The target is a plasmid stabilization system protein from Cyanophyceae.

Target sequence: MGTYSFSDAALADLETISVSLSEINPDLAIRFFEKVRDKCRQFAQFPNMGKNYSHIKTNLRGLIVENHIIFYFPRPDGIDIVRIINGYRDLESLNI

Starting nanobody, numbered sequentially along the chain: QVQLQESGGGLVQPGGSLRLSCAASGLLYLIADVGWFRQAPGKEREFVAMIDYRGGSTDYADSVKGRFTISRDNGKNTVYLQMDSLKPEDTAVYYCAADVNGKGPARLESAYSSWGQGTQVTVSS

Co-folded model of the target and the binder:
């Protein structure tokens, strides 16, 4: 019903994360990506469920998968994922 | 981006079988739903089959249901289309396509952002 999309930046973030996880264990990369796709489909149905990050950028929301925050903008019919960032970083210094 | 390359096409007699392969590069394949489409001469490209990124959900066009089987091997980054009981009307260029963005119904070409170059399948006596 609801849809999601990944920006070019978010796809680049995913590639970086997957390289790191695959160097440890390819199964870790697979499981992480499964969780990412599952959460994105879930939040596409309820776009306003994510934590409010409007202090970083207007209308920005986030959802968590393991140690990462998936940043997105809600739509009436889904979400647009803009970045996928390690949650231990200083989030206010990020260029989103 | 997912880069895709089809292989396994060729000439086969009616009633025969072929297995098409769609080899993907890049780790984003792990989150990609993959579809097969085909285009016969003078016709619009049409949906054939799809498989979701986990391999647990598949869909088939009515014209191929029961004869074609889609599967994936995530360890080899490859999606397969096993085509059995081939008919002359199955003659077409077959394309694989990938969707990493979750856009739209999987039967529509517009749902897919990455496309292979195509492989020719010819079924003739």
């Amino acid at each position: 019903m609801g849809t999601y999309s990944f920006s070019d930046a978010a796809l680049a973030d995913l590639e970086t994360i997957s390289v790191s996880l695959s160097e440890i264990n390819p199964d870790l990369a697979i499981r992480f990506f499964e969780k990412v796709r599952d959460k994105c489909r879930q939040f596409a149905q309820f776009p306003n469920m994510g934590k409010n990050y409007s202090h970083i950028k207007t209308n920005l929301r986030g959802l968590i998968v393991e140690n990462h925050i998936i940043f997105y903008f809600p739509r009436p019919d889904g979400i647009d994922i803009v970045r996928i960032i390690n949650g231990y970083r200083d989030l206010e210094s990020l260029n989103i | 981006q997912v880069q895709l390359q089809e292989s396994g096409g060729g000439l086969v007699q009616p009633g025969g079988s072929l297995r098409l392969s769609c080899a993907a590069s890049g780790l984003l394949y792990l989150i990609a739903d993959v579809g097969w489409f085909r285009q016969a001469p003078g016709k619009e490209r049409e949906f054939v089959a799809m498989i979701d990124y986990r391999g647990g959900s598949t869909d088939y066009a009515d014209s191929v249901k029961g004869r074609f089987t889609i599967s994936r091997d995530n360890g080899k980054n490859t999606v397969y289309l096993q085509m059995d009981s081939l008919k002359p009307e199955d003659t077409a260029v077959y394309y694989c396509a990938a969707d990493v963005n979750g856009k739209g119904p999987a039967r529509l070409e517009s749902a897919y952002s990455s496309w292979g170059q195509g492989t020719q399948v010819t079924v003739s006596s």

All structures and changes in binding described here come from computational prediction, and none is a laboratory measurement.

## Gly104 to Ser

Mutating the binder's Gly104 to Ser, in CDR3, leaves predicted affinity essentially unchanged. Neither the starting design nor the mutant docks in a reliable position, so the added hydroxyl cannot be assigned a partner. The starting design remains the baseline.

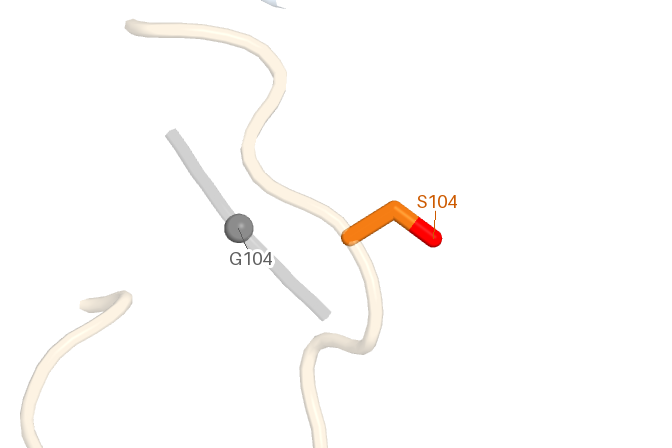
Gly104 to Ser, with no target residue near enough to draw; close-ups show the old side chain in gray, the new one in orange and target residues in blue. Each close-up shows one of several predicted models, with close polar atoms joined by dashes; only those that persist from model to model count as bonds in the text.

## Asn101 to Asp

Asn101 to Asp, also in CDR3, is predicted to be damaging and is dropped. Asp keeps the shape of Asn but trades a hydrogen bond donor for a negative charge. Docking is uncertain for both, so contacts cannot explain the loss.

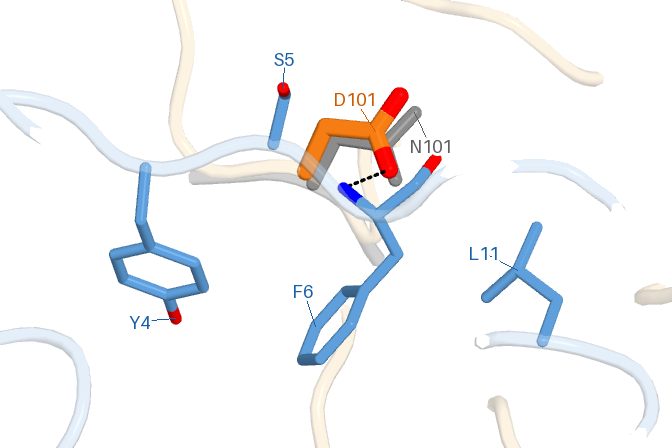
Asn101 to Asp, shown with target Tyr4, Ser5, Phe6 and Leu11.

## Leu28 to Phe and Val100 to His

The mutant combining Leu28 to Phe in CDR1 with Val100 to His in CDR3 is inferior by the score. Both mutations replace an aliphatic side chain with a larger ring. No dependable complex emerges, and neither can be blamed individually. Both are discarded.

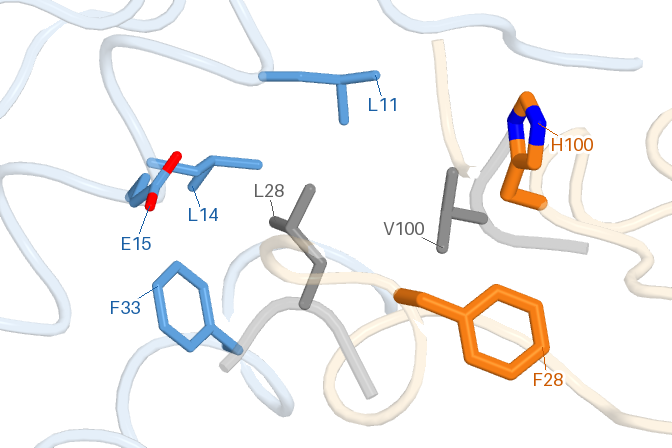
Leu28 to Phe and Val100 to His, with target Leu11, Leu14, Glu15 and Phe33.

## Lys103 to Arg

Lys103 to Arg in CDR3 is predicted to be tolerated, with no real gain. The positive charge is conserved and the binder's placement stays unresolved. The baseline keeps Lys.

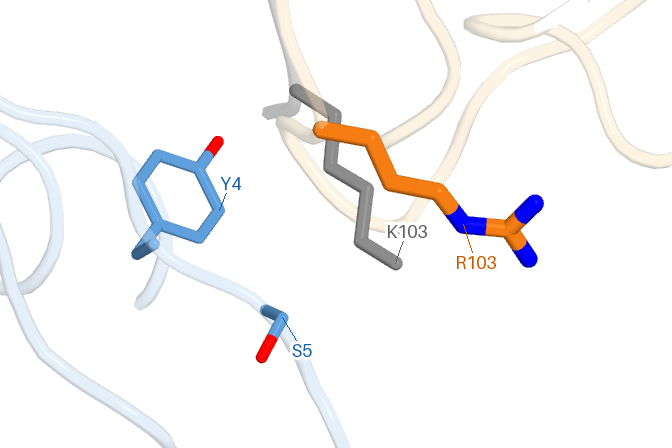
Lys103 to Arg beside target Tyr4 and Ser5.

## Asp33 to Glu

Asp33 to Glu in CDR1 is computed to be about neutral. Whereas Asp33 has no trustworthy contacts in the baseline, the longer Glu forms a salt bridge with target Arg37. The charges suit each other, but the pairing brings no overall advantage, and Asp stays.

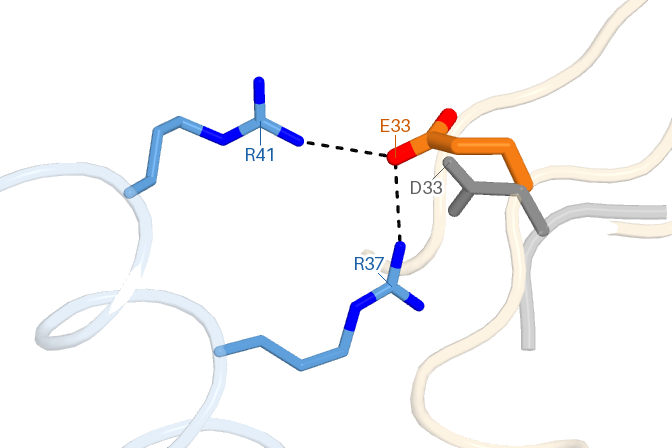
Asp33 to Glu, with target Arg37 and Arg41.

## Asp33 to Ser and Val100 to Ala

Predicted affinity falls when Asp33 to Ser in CDR1 is paired with Val100 to Ala in CDR3. One removes a negative charge and the other trims hydrophobic surface. With no settled binding mode before or after, either could be responsible, and neither is kept.

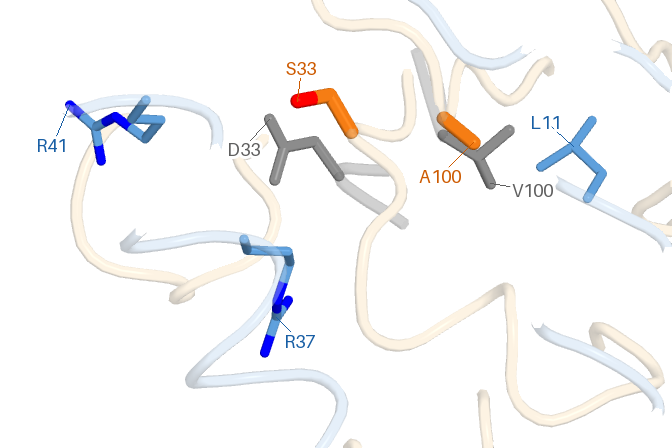
Asp33 to Ser and Val100 to Ala, with target Leu11, Arg37 and Arg41.

## Leu28 to Asp

Leu28 to Asp in CDR1 is computed to be unfavorable, so Leu stays. Losing a hydrophobic side chain to a charged one may be the cost, although the docking is too uncertain to show it.

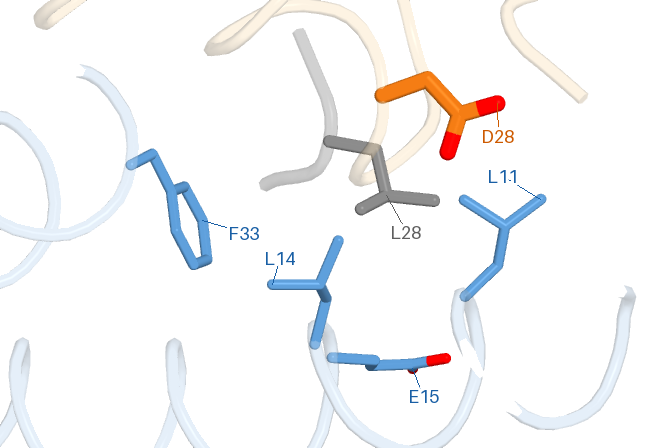
Leu28 to Asp among target Leu11, Leu14, Glu15 and Phe33.

## Gly102 to Glu

With Gly102 to Glu in CDR3, predicted affinity rises, and a well-defined complex replaces the baseline's uncertain one. Glu102 rests against Tyr4 in a strand of the target, and their backbones form a hydrogen bond. Its carboxylate makes a salt bridge with Arg41 on a target helix.

Gly has no side chain to offer here, so Glu plausibly anchors the loop by linking strand and helix. This mutant becomes the baseline.

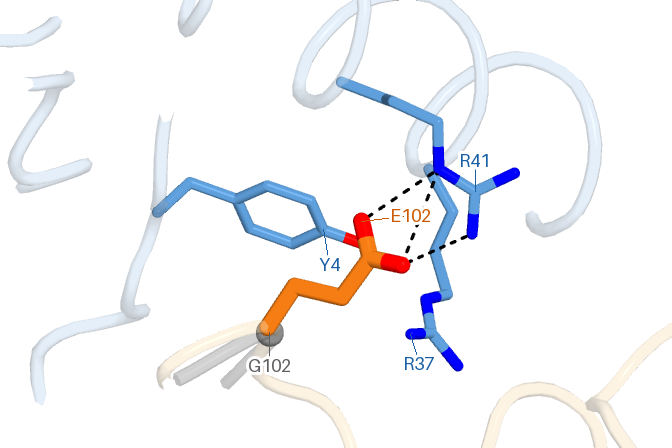
Gly102 to Glu, with target Tyr4, Arg37 and Arg41.

## Leu28 to Lys and Tyr53 to Phe

Leu28 to Lys in CDR1, together with Tyr53 to Phe in CDR2, is inferior by the score and is not retained. In the baseline, Leu28 nestles against target Leu11, Leu14 and Glu15, while Tyr53 lies along target Glu34 and Arg37 and hydrogen bonds to Asp38.

The mutant no longer docks reliably. Lys brings charge to a partly hydrophobic patch, and Phe lacks the hydrogen-bonding hydroxyl, so either could contribute.

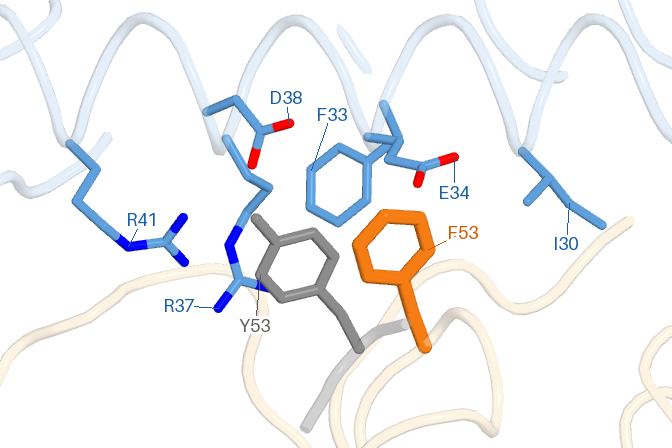
Tyr53 to Phe, with target Ile30, Phe33, Glu34, Arg37, Asp38 and Arg41.

## Lys103 to Tyr

Lys103 to Tyr in CDR3 is predicted to be damaging. Lys103 only grazes target Thr3, Tyr4 and Ser5, yet with Tyr the binder's position becomes uncertain. Such light contacts do not account for the loss. Lys is retained.

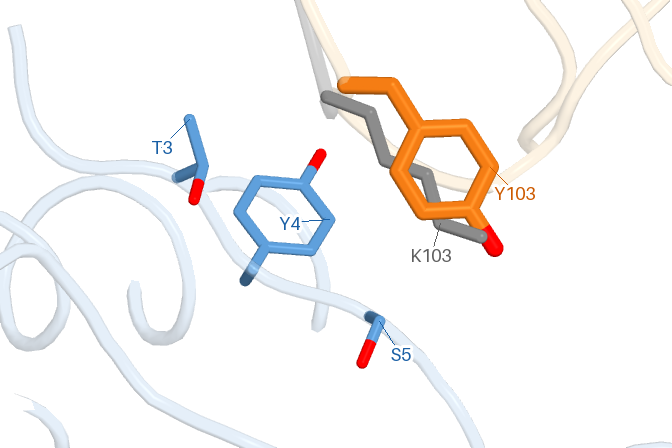
Lys103 to Tyr next to target Thr3, Tyr4 and Ser5.

## Val100 to Arg

Predicted affinity falls sharply with Val100 to Arg in CDR3. Val100 sits against target Phe6, and a hydrogen bond involving backbone links it to target Arg37. The mutant loses this defined arrangement. A long, positive side chain probably fits poorly in a hydrophobic spot close to another arginine, and the baseline keeps Val.

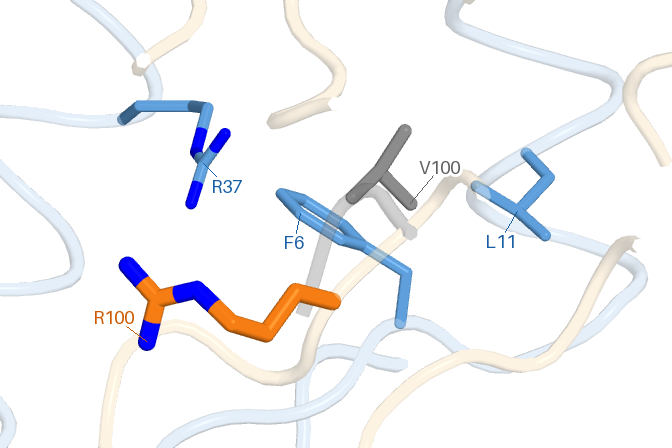
Val100 to Arg, with the mutant laid onto the earlier design's pose beside target Phe6, Leu11 and Arg37.

## Tyr53 to Trp and Asn101 to Ile

Combining Tyr53 to Trp in CDR2 with Asn101 to Ile in CDR3 is computed to be strongly unfavorable. Tyr53 contacts target Glu34 and Arg37 and hydrogen bonds to Asp38. Asn101 lies against target Ser5 and hydrogen bonds to the backbone of Phe6.

Trp is bulkier and has no hydroxyl, while the Ile side chain cannot hydrogen bond at all. The complex becomes ill defined, with no way to apportion the loss, and both mutations are dropped.

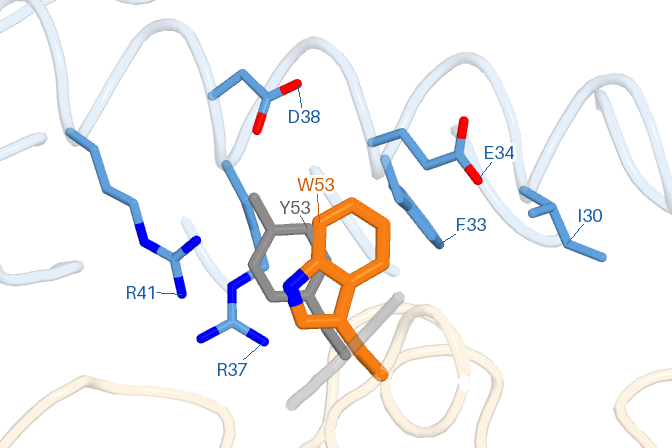
Tyr53 to Trp, with target Ile30, Phe33, Glu34, Arg37, Asp38 and Arg41.

## Leu27 to His and Ala106 to Arg

The mutant carrying Leu27 to His in CDR1 and Ala106 to Arg in CDR3 is superior by the score. Leu27 leans on target Ser18 and Val19. His keeps those contacts and adds a hydrogen bond to Ser18, plus one involving backbone with target Glu15. Ala106 has no consistent partner, whereas Arg106 comes near target Arg37, a potentially repulsive pairing.

The polar ring of His looks the likelier source of the gain, but neither mutation is tested alone. Both enter the baseline.

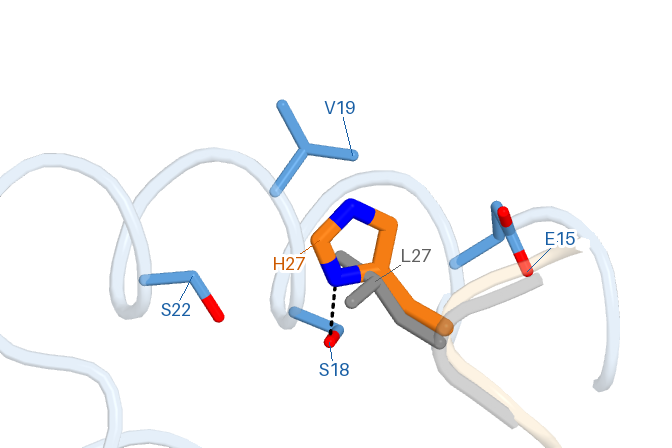
Leu27 to His, with target Glu15, Ser18, Val19 and Ser22.

## Asn101 to Thr

Asn101 to Thr in CDR3 is predicted to be severely damaging. Asn101 touches target Ser5 and hydrogen bonds to the Phe6 backbone, while the Thr mutant finds no convincing placement. Thr is polar but shorter and branched, so it may not reach that backbone. Asp, which also fares poorly here, has the length but cannot donate a side-chain hydrogen bond. Asn stays.

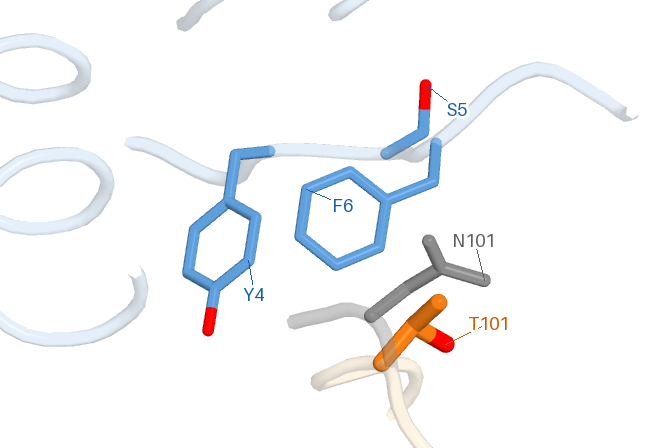
Asn101 to Thr alongside target Tyr4, Ser5 and Phe6.

## Ala32 to Pro

Ala32 to Pro in CDR1 is predicted to be highly advantageous. Ala32 makes no lasting contact with the target, and Pro merely brushes target Arg37. The larger changes lie elsewhere in the loop. Binder His27 gives up its contacts with target Ser18 and Val19 and gains a hydrogen bond to Glu15, while binder Tyr29 settles against target Ser18 and Ser22.

Pro restricts the backbone, so it probably helps by holding CDR1 in a shape that fits the target helix. The mutation is carried into the baseline.

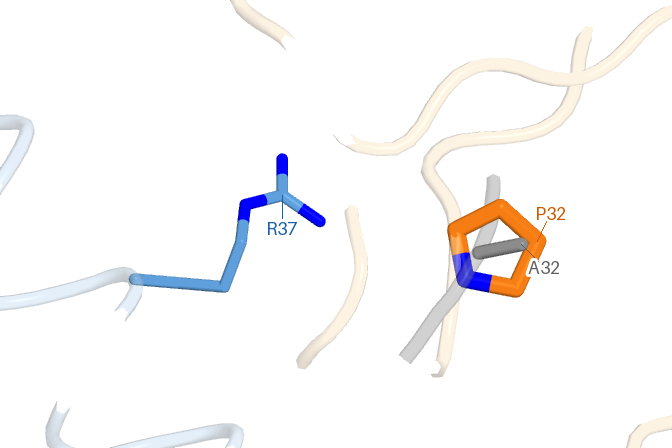
Ala32 to Pro near target Arg37.

## Tyr29 to Trp and Pro32 to Gly

When Tyr29 to Trp and Pro32 to Gly are made together in CDR1, predicted affinity falls steeply. Tyr29 fits against target Ser18, Ser22, Pro26 and Ala29, but Trp holds no stable contact. Gly32, like Pro, only skims target Arg37. The larger ring may not fit, Gly may loosen the loop, or both. The baseline is unchanged.

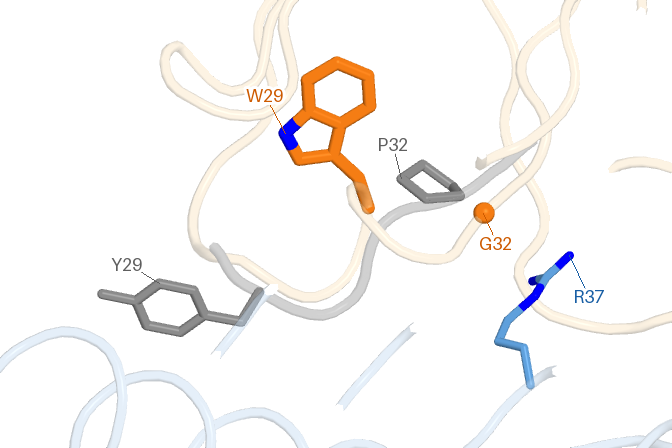
Tyr29 to Trp and Pro32 to Gly, with the old binder laid onto the new pose and target Arg37 drawn.

## Tyr53 to Arg

Tyr53 to Arg in CDR2 is far inferior by the score. Tyr53 spans target Glu34, Arg37, Asp38 and Arg41 and hydrogen bonds to Asp38. Arg gains a salt bridge with Glu34 and still touches Arg37, but it loses the hydrogen bond and puts positive charge near Arg37 and Arg41.

Binder Arg54 also loses its packing against target Glu34, and binder Glu102 its salt bridge with target Arg37. These losses and the likely repulsion appear to outweigh the new ion pair, so Tyr stays.

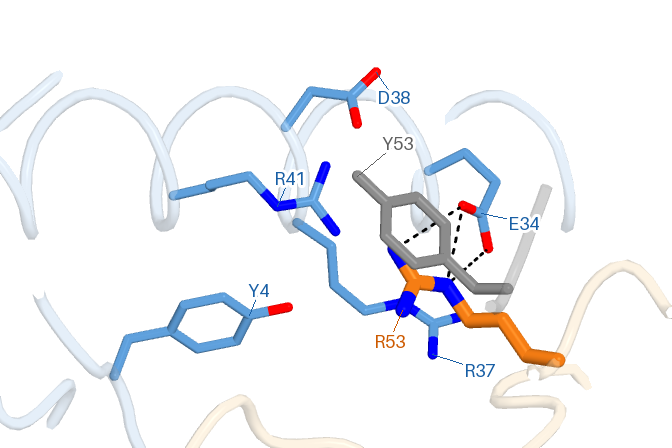
Tyr53 to Arg, with target Tyr4, Glu34, Arg37, Asp38 and Arg41.

## What the predictions favor

The best design carries Leu27 to His, Ala32 to Pro, Gly102 to Glu and Ala106 to Arg. It is far superior to the starting design by the score, and its interface is predicted with confidence.

Final sequence: QVQLQESGGGLVQPGGSLRLSCAASGHLYLIPDVGWFRQAPGKEREFVAMIDYRGGSTDYADSVKGRFTISRDNGKNTVYLQMDSLKPEDTAVYYCAADVNEKGPRRLESAYSSWGQGTQVTVSS

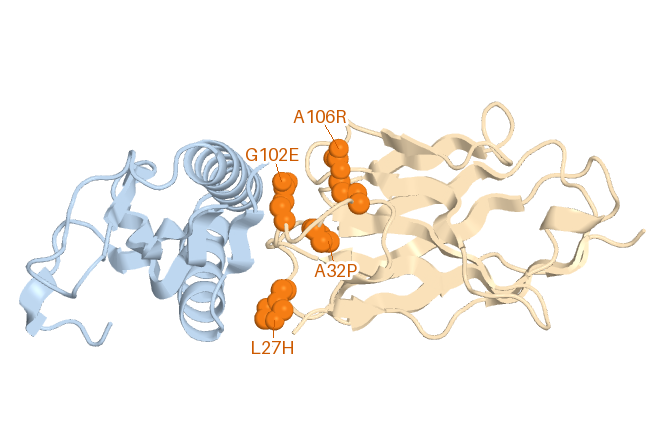
The whole final complex, with the target in pale blue, the binder in pale orange and side chains that differ from the start as orange spheres.

In CDR3, the predictions favor a compact hydrophobic Val100 against target Phe6 and Phe33, and the amide of Asn101 for a hydrogen bond to the Phe6 backbone. An acidic Glu102 pairs its backbone with target Tyr4 and its charge with Arg37 and Arg41.

In CDR1, they favor a rigid Pro32, with polar His27 at target Glu15, aromatic Tyr29 between target Ser18 and Ala29, and hydrophobic Leu30 against target Leu14 and Phe33. Target Arg37 is held by a backbone-mediated hydrogen bond with binder Ile31 and a salt bridge with binder Asp33.

In CDR2, they favor an uncharged, hydrogen-bonding ring at Tyr53, with the positive charge next door on Arg54, which pairs with target Glu34 and Asp38. Leu30, Ile31 and Arg54 are never varied, so their roles rest on modelled contacts alone.

The predictions argue against Arg at binder positions 53 and 100, Asp or Thr at 101, Asp at 28 and Tyr at 103. Loosening position 32 while enlarging the ring at 29 is also best avoided.